The target is a CsbD family protein from Pseudomonadota, possibly a single domain of it. Its site is largely helical, with exposed hydrophobic side chains bordered by lysines and a short loop.

Target sequence: MNADELKGKWQQLVGKLREQWSKLTDDDWQQVKGNKDQLVGKIKERYGVEKEEVEKQLRDFFNKNKDDHQ

The starting binder is a nanobody: EVQLVESGGGLVQPGRSLTLSCAASGFDFSLANMGWYRQAPGKQRELVAAIYDENPTYADSVKGRFTISRDNAKNSIYLQMNSLRPEDTALYYCAAVLLGDEGIYWGQGTQVTVSS

This is the structural model for those sequences.
Amino acid sequence: MNADELKGKWQQLVGKLREQWSKLTDDDWQQVKGNKDQLVGKIKERYGVEKEEVEKQLRDFFNKNKDDHQ
Amino acid sequence: EVQLVESGGGLVQPGRSLTLSCAASGFDFSLANMGWYRQAPGKQRELVAAIYDENPTYADSVKGRFTISRDNAKNSIYLQMNSLRPEDTALYYCAAVLLGDEGIYWGQGTQVTVSS
Repeated sequence: MNADELKGKWQQLVGKLREQWSKLTDDDWQQVKGNKDQLVGKIKERYGVEKEEVEKQLRDFFNKNKDDHQ
Repeated sequence: EVQLVESGGGLVQPGRSLTLSCAASGFDFSLANMGWYRQAPGKQRELVAAIYDENPTYADSVKGRFTISRDNAKNSIYLQMNSLRPEDTALYYCAAVLLGDEGIYWGQGTQVTVSS
């Protein structure tokens, strides 16, 4: 399958996510499946932080990892 | 349930334009990477355009002619195809890669035929 180009940039972002939230297990990540509520719930569960703080950290992460036009 | 539904294909003359649409559901757009692929008869499916983090990427053969865009309010991506050529004739697929899933999701495809 010649779909690897779509996955390549995505894998970079996924790697950074895994580094920042390293307490999530492989099974945790597999359960996310593109679902934001699942991601927030897993982070809350593993890190013991409130939903609002998790959402803030995710917003900050995605803003930092947007293309800065550099 | 992940669904990708393409539309906007058709028969057009060379030099004309078409806009393809892909409506997506079943996942959060912020947690996915999306793009357009195409497959001509007897050829491998090839990436046409992708839009990751608001930065589009294009195949060399469509640069300057095609524009990918994203509308989060409609959970949709689009492909504006200008200056169409017979070589652009293909089945065009919407594709998505979701956070936490190693597979790629495909739509059913919409046919674009460029001929006089």

All structures and binding effects described here are computed, not measured. Numbering runs sequentially along each chain rather than by an antibody scheme, and residues belong to the binder unless marked as the target's.

What does Gly103Ala do in CDR3?

Prediction: The candidate ranks about the same and is not kept. Glycine only grazes target Lys7, and alanine's added methyl finds no lasting contact.

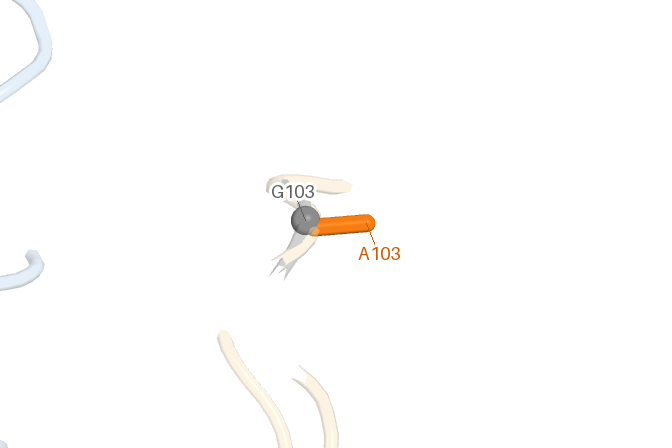
Gly103Ala, with the old side chain gray and the new orange; target residues, blue in close-ups, are too distant to appear. Dashes in these pictures mark polar contacts in a single prediction; only those that persist from model to model count as bonds in the text.

How does Asn33Trp fare in CDR1?

Prediction: It is expected to hurt. Asparagine hydrogen-bonds to the backbone of target Leu6 and rests against target Leu6 and Trp10. With tryptophan, no reliable binding geometry emerges, perhaps because the indole is too bulky.

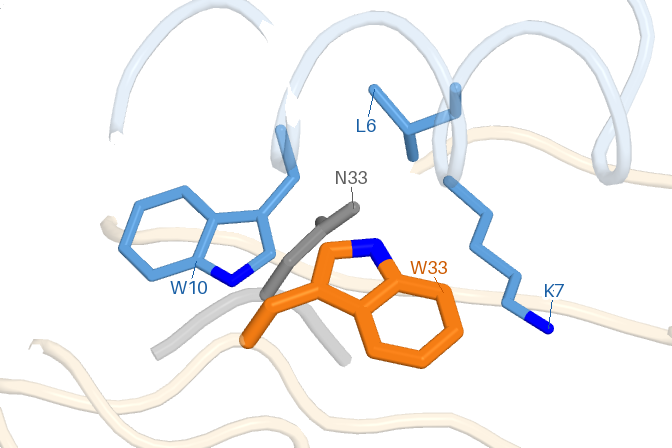
Asn33Trp beside target Leu6, Lys7 and Trp10.

What follows from pairing Leu31Tyr in CDR1 with Asp53Trp in CDR2?

Prediction: The candidate ranks lower. Tyr31 keeps leucine's contacts with target Lys36, Leu39 and Phe62 but loses target Gly34 and Asn35, and Phe27 also leaves that loop. Trp53 stays against target Lys66 and adds target Phe62. Loosening the loop may outweigh the new aromatic contact, though neither swap can be blamed alone.

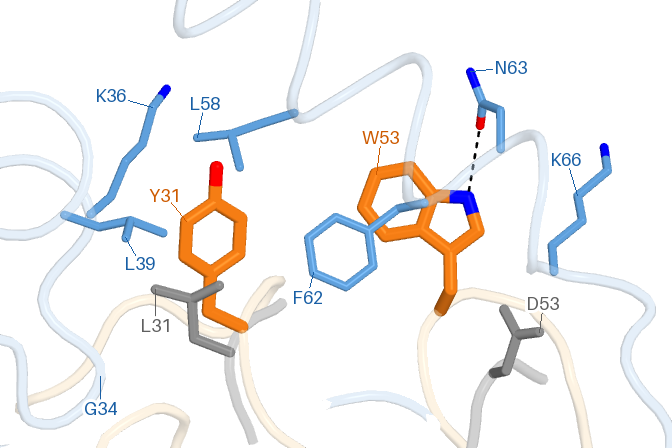
Leu31Tyr and Asp53Trp among target residues including Gly34, Lys36, Leu39, Phe62 and Lys66.

What happens with Phe29Val in CDR1?

Prediction: It is favored by the calculation and carried forward. Neither side chain steadily touches the target, but Asp28 gains a hydrogen bond to the backbone of target Lys36, Glu54 settles against target Lys66, and Leu47 leaves target Glu5. The smaller residue may act indirectly, by adjusting CDR1's shape.

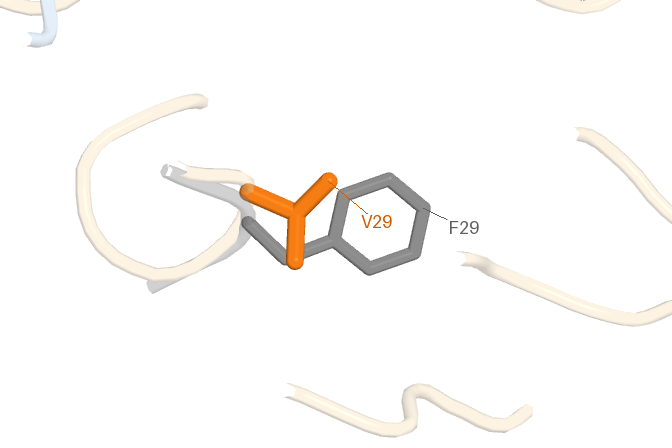
Phe29Val, with no target residue near enough to draw.

How does Val97Leu in CDR3 compare with the best design so far?

Prediction: It is a poorer predicted binder. Leucine retains valine's contacts with target Lys7 and Trp10 but gives up target Leu6, which Leu47 and Ala50 now meet. Phe27 loses target Gly34, and Asn33 and Tyr37 lose hydrogen bonds to the target backbone. Moving the side chain's branch point outward may seat the binder less comfortably.

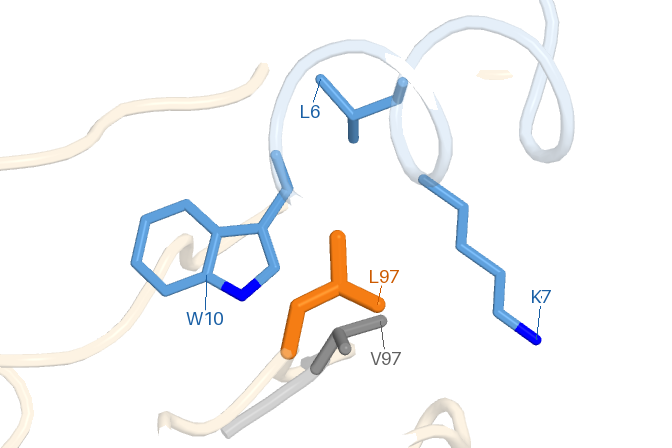
Val97Leu beside target Leu6, Lys7 and Trp10.

What does Leu98Trp do in CDR3?

Prediction: It ranks far lower. Leucine lies against target Lys33 and Gly34, whereas the tryptophan variant cannot be placed with confidence. This loop surface may not accommodate a broad, rigid ring.

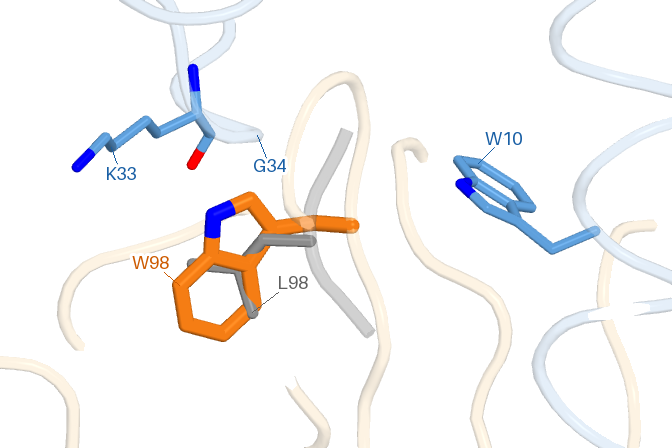
Leu98Trp beside target Trp10, Lys33 and Gly34.

How does Val97Ile fare?

Prediction: It ranks higher and joins Phe29Val in the best design so far. Isoleucine keeps target Trp10 while releasing target Leu6 and Lys7, and framework Leu47 gains target Asn2, Ala3 and Leu6. Asn33 and Tyr37 lose the same hydrogen bonds as with leucine, so those losses do not separate the outcomes. Isoleucine may suit this hydrophobic spot by adding bulk while branching next to the backbone, as valine does.

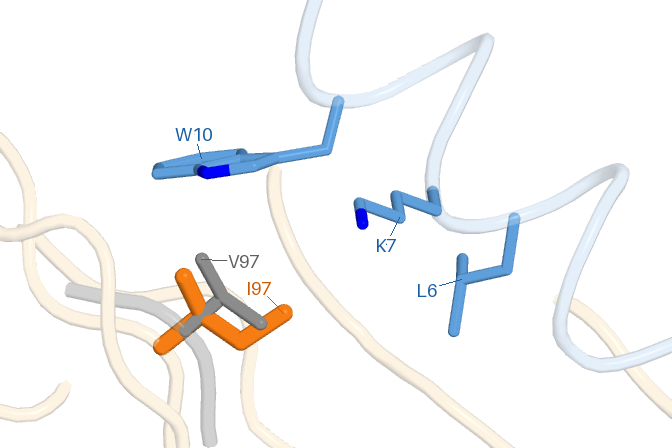
Val97Ile beside target Leu6, Lys7 and Trp10.

What comes of combining Leu98Ile and Gly100Asp in CDR3?

Prediction: The pair is disfavored by the calculation. Asp100 forms a salt bridge with target Arg18 where glycine hardly touched the target, but Ile98 only brushes target Lys33 and Gly34, which leucine covered. Amid other shifts, Leu47 loses target Asn2 and Ala3. A new charge pair apparently need not repay lost packing.

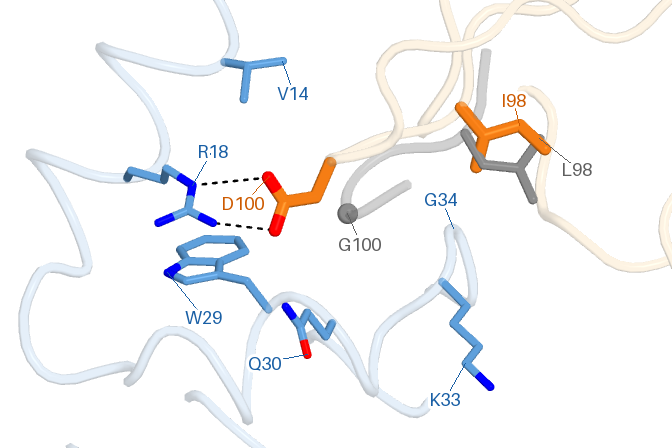
Leu98Ile and Gly100Asp among target residues including Arg18, Trp29, Lys33 and Gly34.

What about Thr57Asn in CDR2 together with Gly103Glu in CDR3?

Prediction: This is a better predicted binder, and both swaps are kept. Asn57 touches target Met1 as threonine did, Glu103 has no steady contact, like glycine before it, and Leu47 now reaches target Met1. These contacts do not clearly explain the gain or show which swap supplies it.

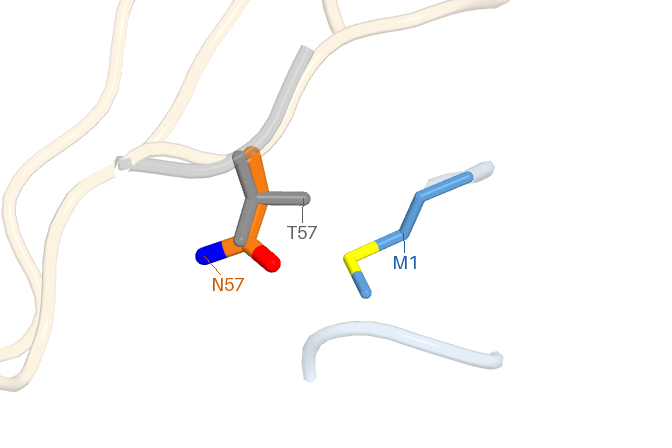
Thr57Asn beside target Met1.

How does Asn33Arg fare alongside the reversal Asn57Thr?

Prediction: The combination is expected to hurt badly. Arg33 still meets target Leu6 and Trp10, but Thr57 leaves target Met1. Tyr37 gains target Asn2, while Leu47 loses target Asn2 and Ala3, and Asp28 stops packing against target Lys36. A long, charged residue may fit the hydrophobic patch poorly, though the swaps' effects are not separated.

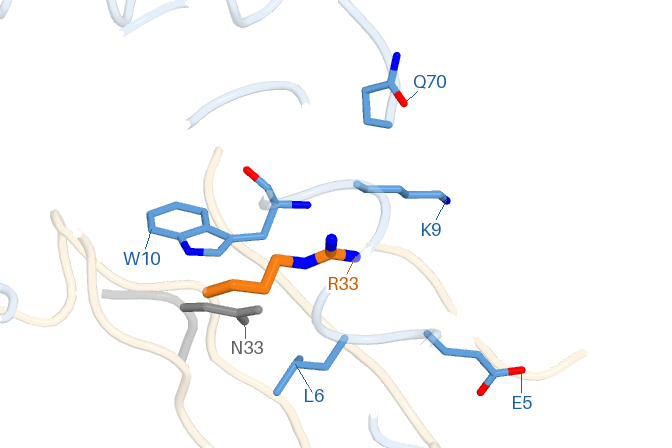
Asn33Arg among target residues including Leu6, Lys9 and Trp10.

What is the effect of Leu31Gln?

Prediction: The candidate ranks far lower. Leucine nestles among target Gly34, Lys36, Leu39 and Phe62, and glutamine yields no dependable complex. Its polar amide is probably a poor partner for the nonpolar side chains there.

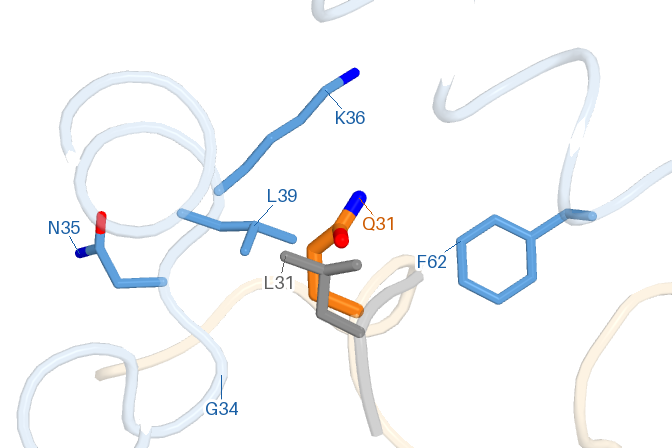
Leu31Gln, overlaid on the earlier design's pose, with target Gly34, Asn35, Lys36, Leu39 and Phe62.

What does Val29Ile do?

Prediction: It is strongly disfavored by the calculation. Neither residue has a steady target contact, so the interface offers no explanation. Since valine outranks both isoleucine and phenylalanine, space within CDR1 may be limited.

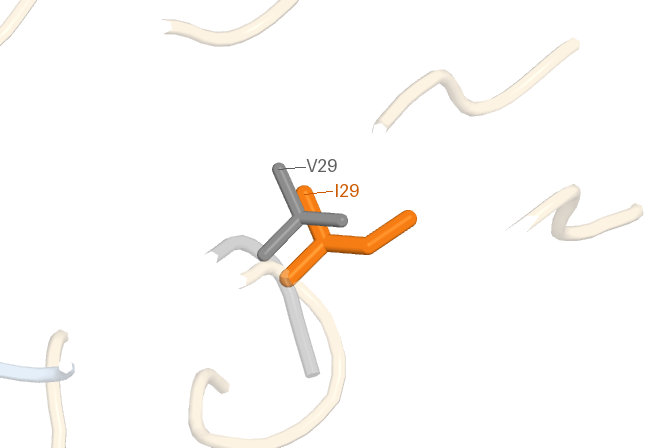
Val29Ile, with no target residue within drawing distance.

What happens when Glu54Gln in CDR2 accompanies Gly100Tyr?

Prediction: The result is a much poorer predicted binder. Gln54 stays against target Lys66, without glutamate's charge. Tyr100 reaches target Arg18, Trp29 and Gln30, but neighboring Leu99 loses target Trp29 and its backbone hydrogen bonds to target Lys33 and Gly34. Glycine's flexibility may permit that pairing, although the lost charge could also matter.

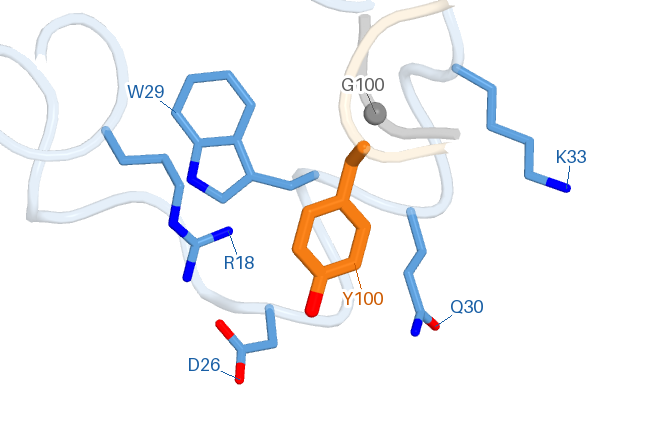
Gly100Tyr among target residues including Arg18, Trp29, Gln30 and Lys33.

How does Leu98Ile fare by itself?

Prediction: It ranks lower. Isoleucine again only skims target Lys33 and Gly34, and Leu99 loses target Trp29 and its backbone bond to target Lys33. Branching beside the backbone seems to disturb this stretch of CDR3.

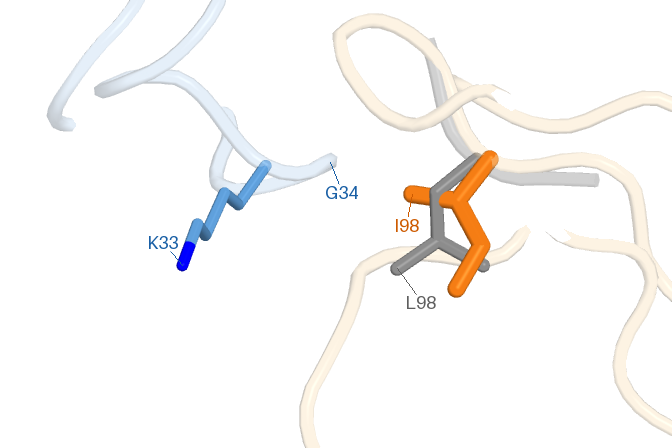
Leu98Ile beside target Lys33 and Gly34.

What follows from Asp28Leu in CDR1?

Prediction: It is expected to hurt greatly. The backbone hydrogen bond with target Gly34 survives, but aspartate's hydrogen bond and packing with target Lys36 disappear, and Leu31 loses target Phe62. Leucine's side chain cannot accept a hydrogen bond, which probably removes an anchor for CDR1.

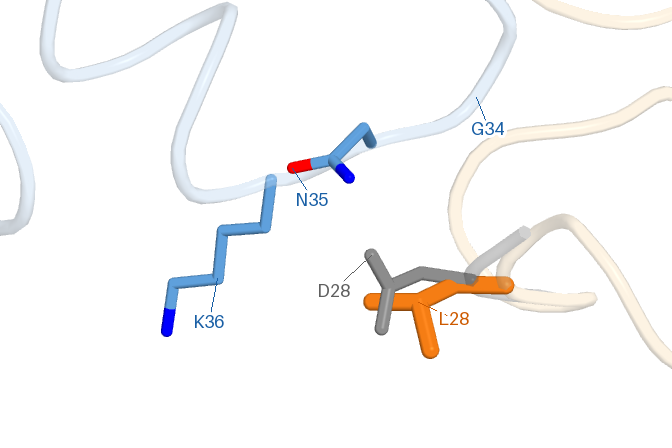
Asp28Leu beside target Gly34, Asn35 and Lys36.

How does Asn33Ile compare with the best design so far?

Prediction: It ranks far lower. Isoleucine touches target Leu6 and Trp10 just as asparagine does, yet Leu47 loses target Met1 and Asn2, and Asn55 no longer rests against target Lys66. Taken with tryptophan and arginine, this suggests a preference for a compact polar residue despite the hydrophobic neighbors.

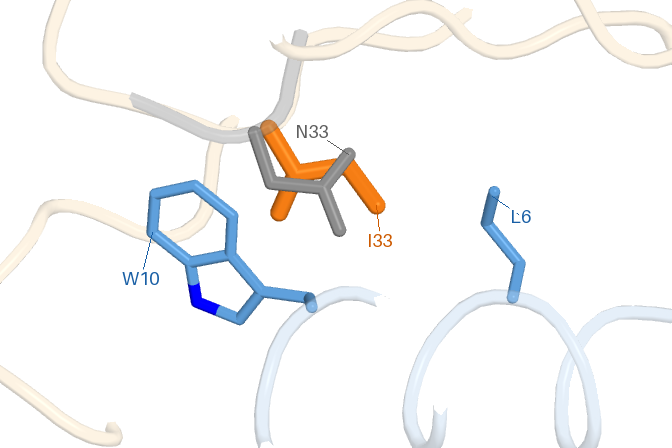
Asn33Ile beside target Leu6 and Trp10.

What comes of Ser30Phe in CDR1 with Leu99Arg in CDR3?

Prediction: The pair is heavily disfavored by the calculation. Ser30 only grazes target Phe62, whereas Leu99 sits among target Trp10, Leu17, Trp29 and Val32. The variant has no trustworthy placement. Putting a charge into that hydrophobic pocket is a plausible cause, but Phe30 may contribute.

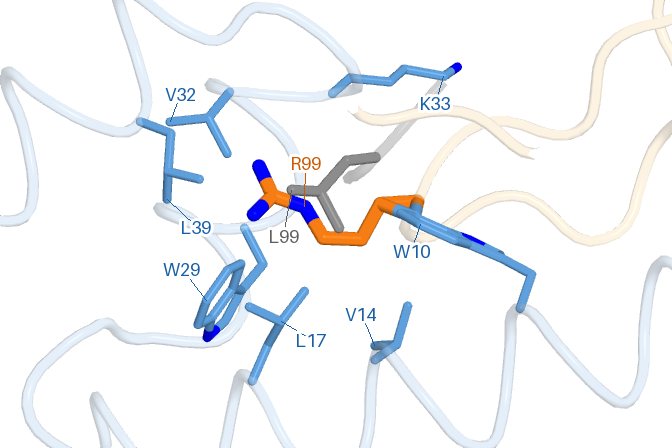
Leu99Arg among target residues including Trp10, Leu17, Trp29 and Val32.

What about Ala59Gly in CDR2 with the reversal Ile97Val?

Prediction: This is a far poorer predicted binder. Position 59 hardly touches target Met1 either way. Val97 regains target Leu6 and Asn33 recovers its hydrogen bond, but Leu47 loses target Asn2, Ala3 and Leu6. This fits the earlier preference for Ile97, though glycine may also loosen CDR2.

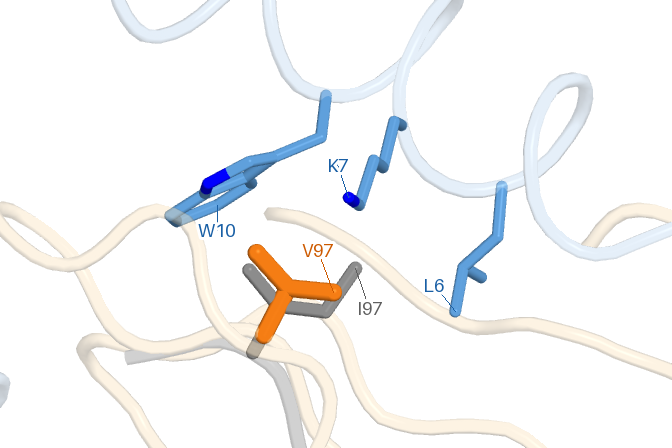
Ile97Val beside target Leu6, Lys7 and Trp10.

What does Glu54Ile do?

Prediction: It is expected to hurt. Isoleucine still touches target Lys66, but Asn55 loses its packing there. Glutamate's negative charge likely complements the lysine better than a hydrocarbon does.

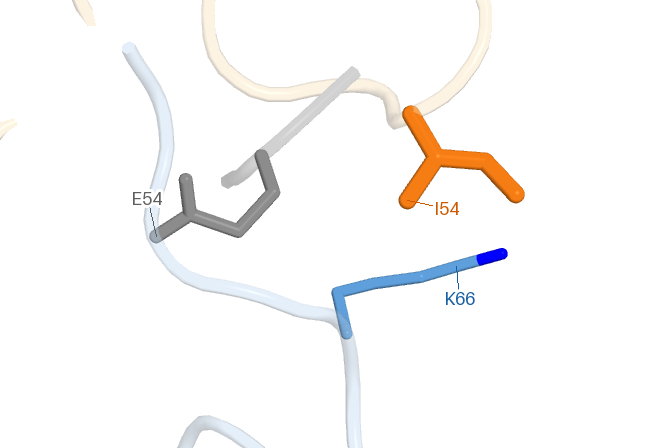
Glu54Ile beside target Lys66, with the old binder overlaid on the new pose.

The best design overall carries Phe29Val, Thr57Asn, Val97Ile and Gly103Glu. It ranks far higher than the start, and its interface is predicted with confidence.

Final sequence: EVQLVESGGGLVQPGRSLTLSCAASGFDVSLANMGWYRQAPGKQRELVAAIYDENPNYADSVKGRFTISRDNAKNSIYLQMNSLRPEDTALYYCAAILLGDEEIYWGQGTQVTVSS

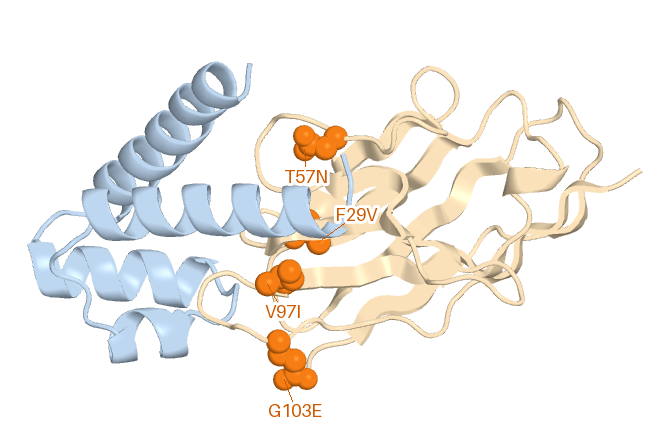
The whole final complex, with the target pale blue, the binder pale orange and the side chains that differ from the start as orange spheres.

Against this target, the predictions favor closely fitted aliphatic side chains: Leu31 against target Leu39 and Phe62, Ile97 on target Trp10, Leu98 along target Lys33 and Gly34, and Leu99 among target Trp10, Leu17, Trp29 and Val32. Leu47 covers the target's N-terminus, and Tyr52, never swapped, lies across the target's first helix.

Around this core, they favor backbone pairing of Asp28 and Leu99 with the target loop, aspartate at 28 to bond with target Lys36, compact Asn33, and acidic Glu54 beside target Lys66. Valine is preferred at 29 without direct contact, while Asn57 and Glu103 are supported only as a pair.

They disfavor a polar residue at 31, extra bulk at 29, 33 or 98, leucine at 97 and isoleucine at 98. On the evidence of paired swaps, they also argue against charging position 99 or replacing Gly100, where new contacts come with the loss of existing ones.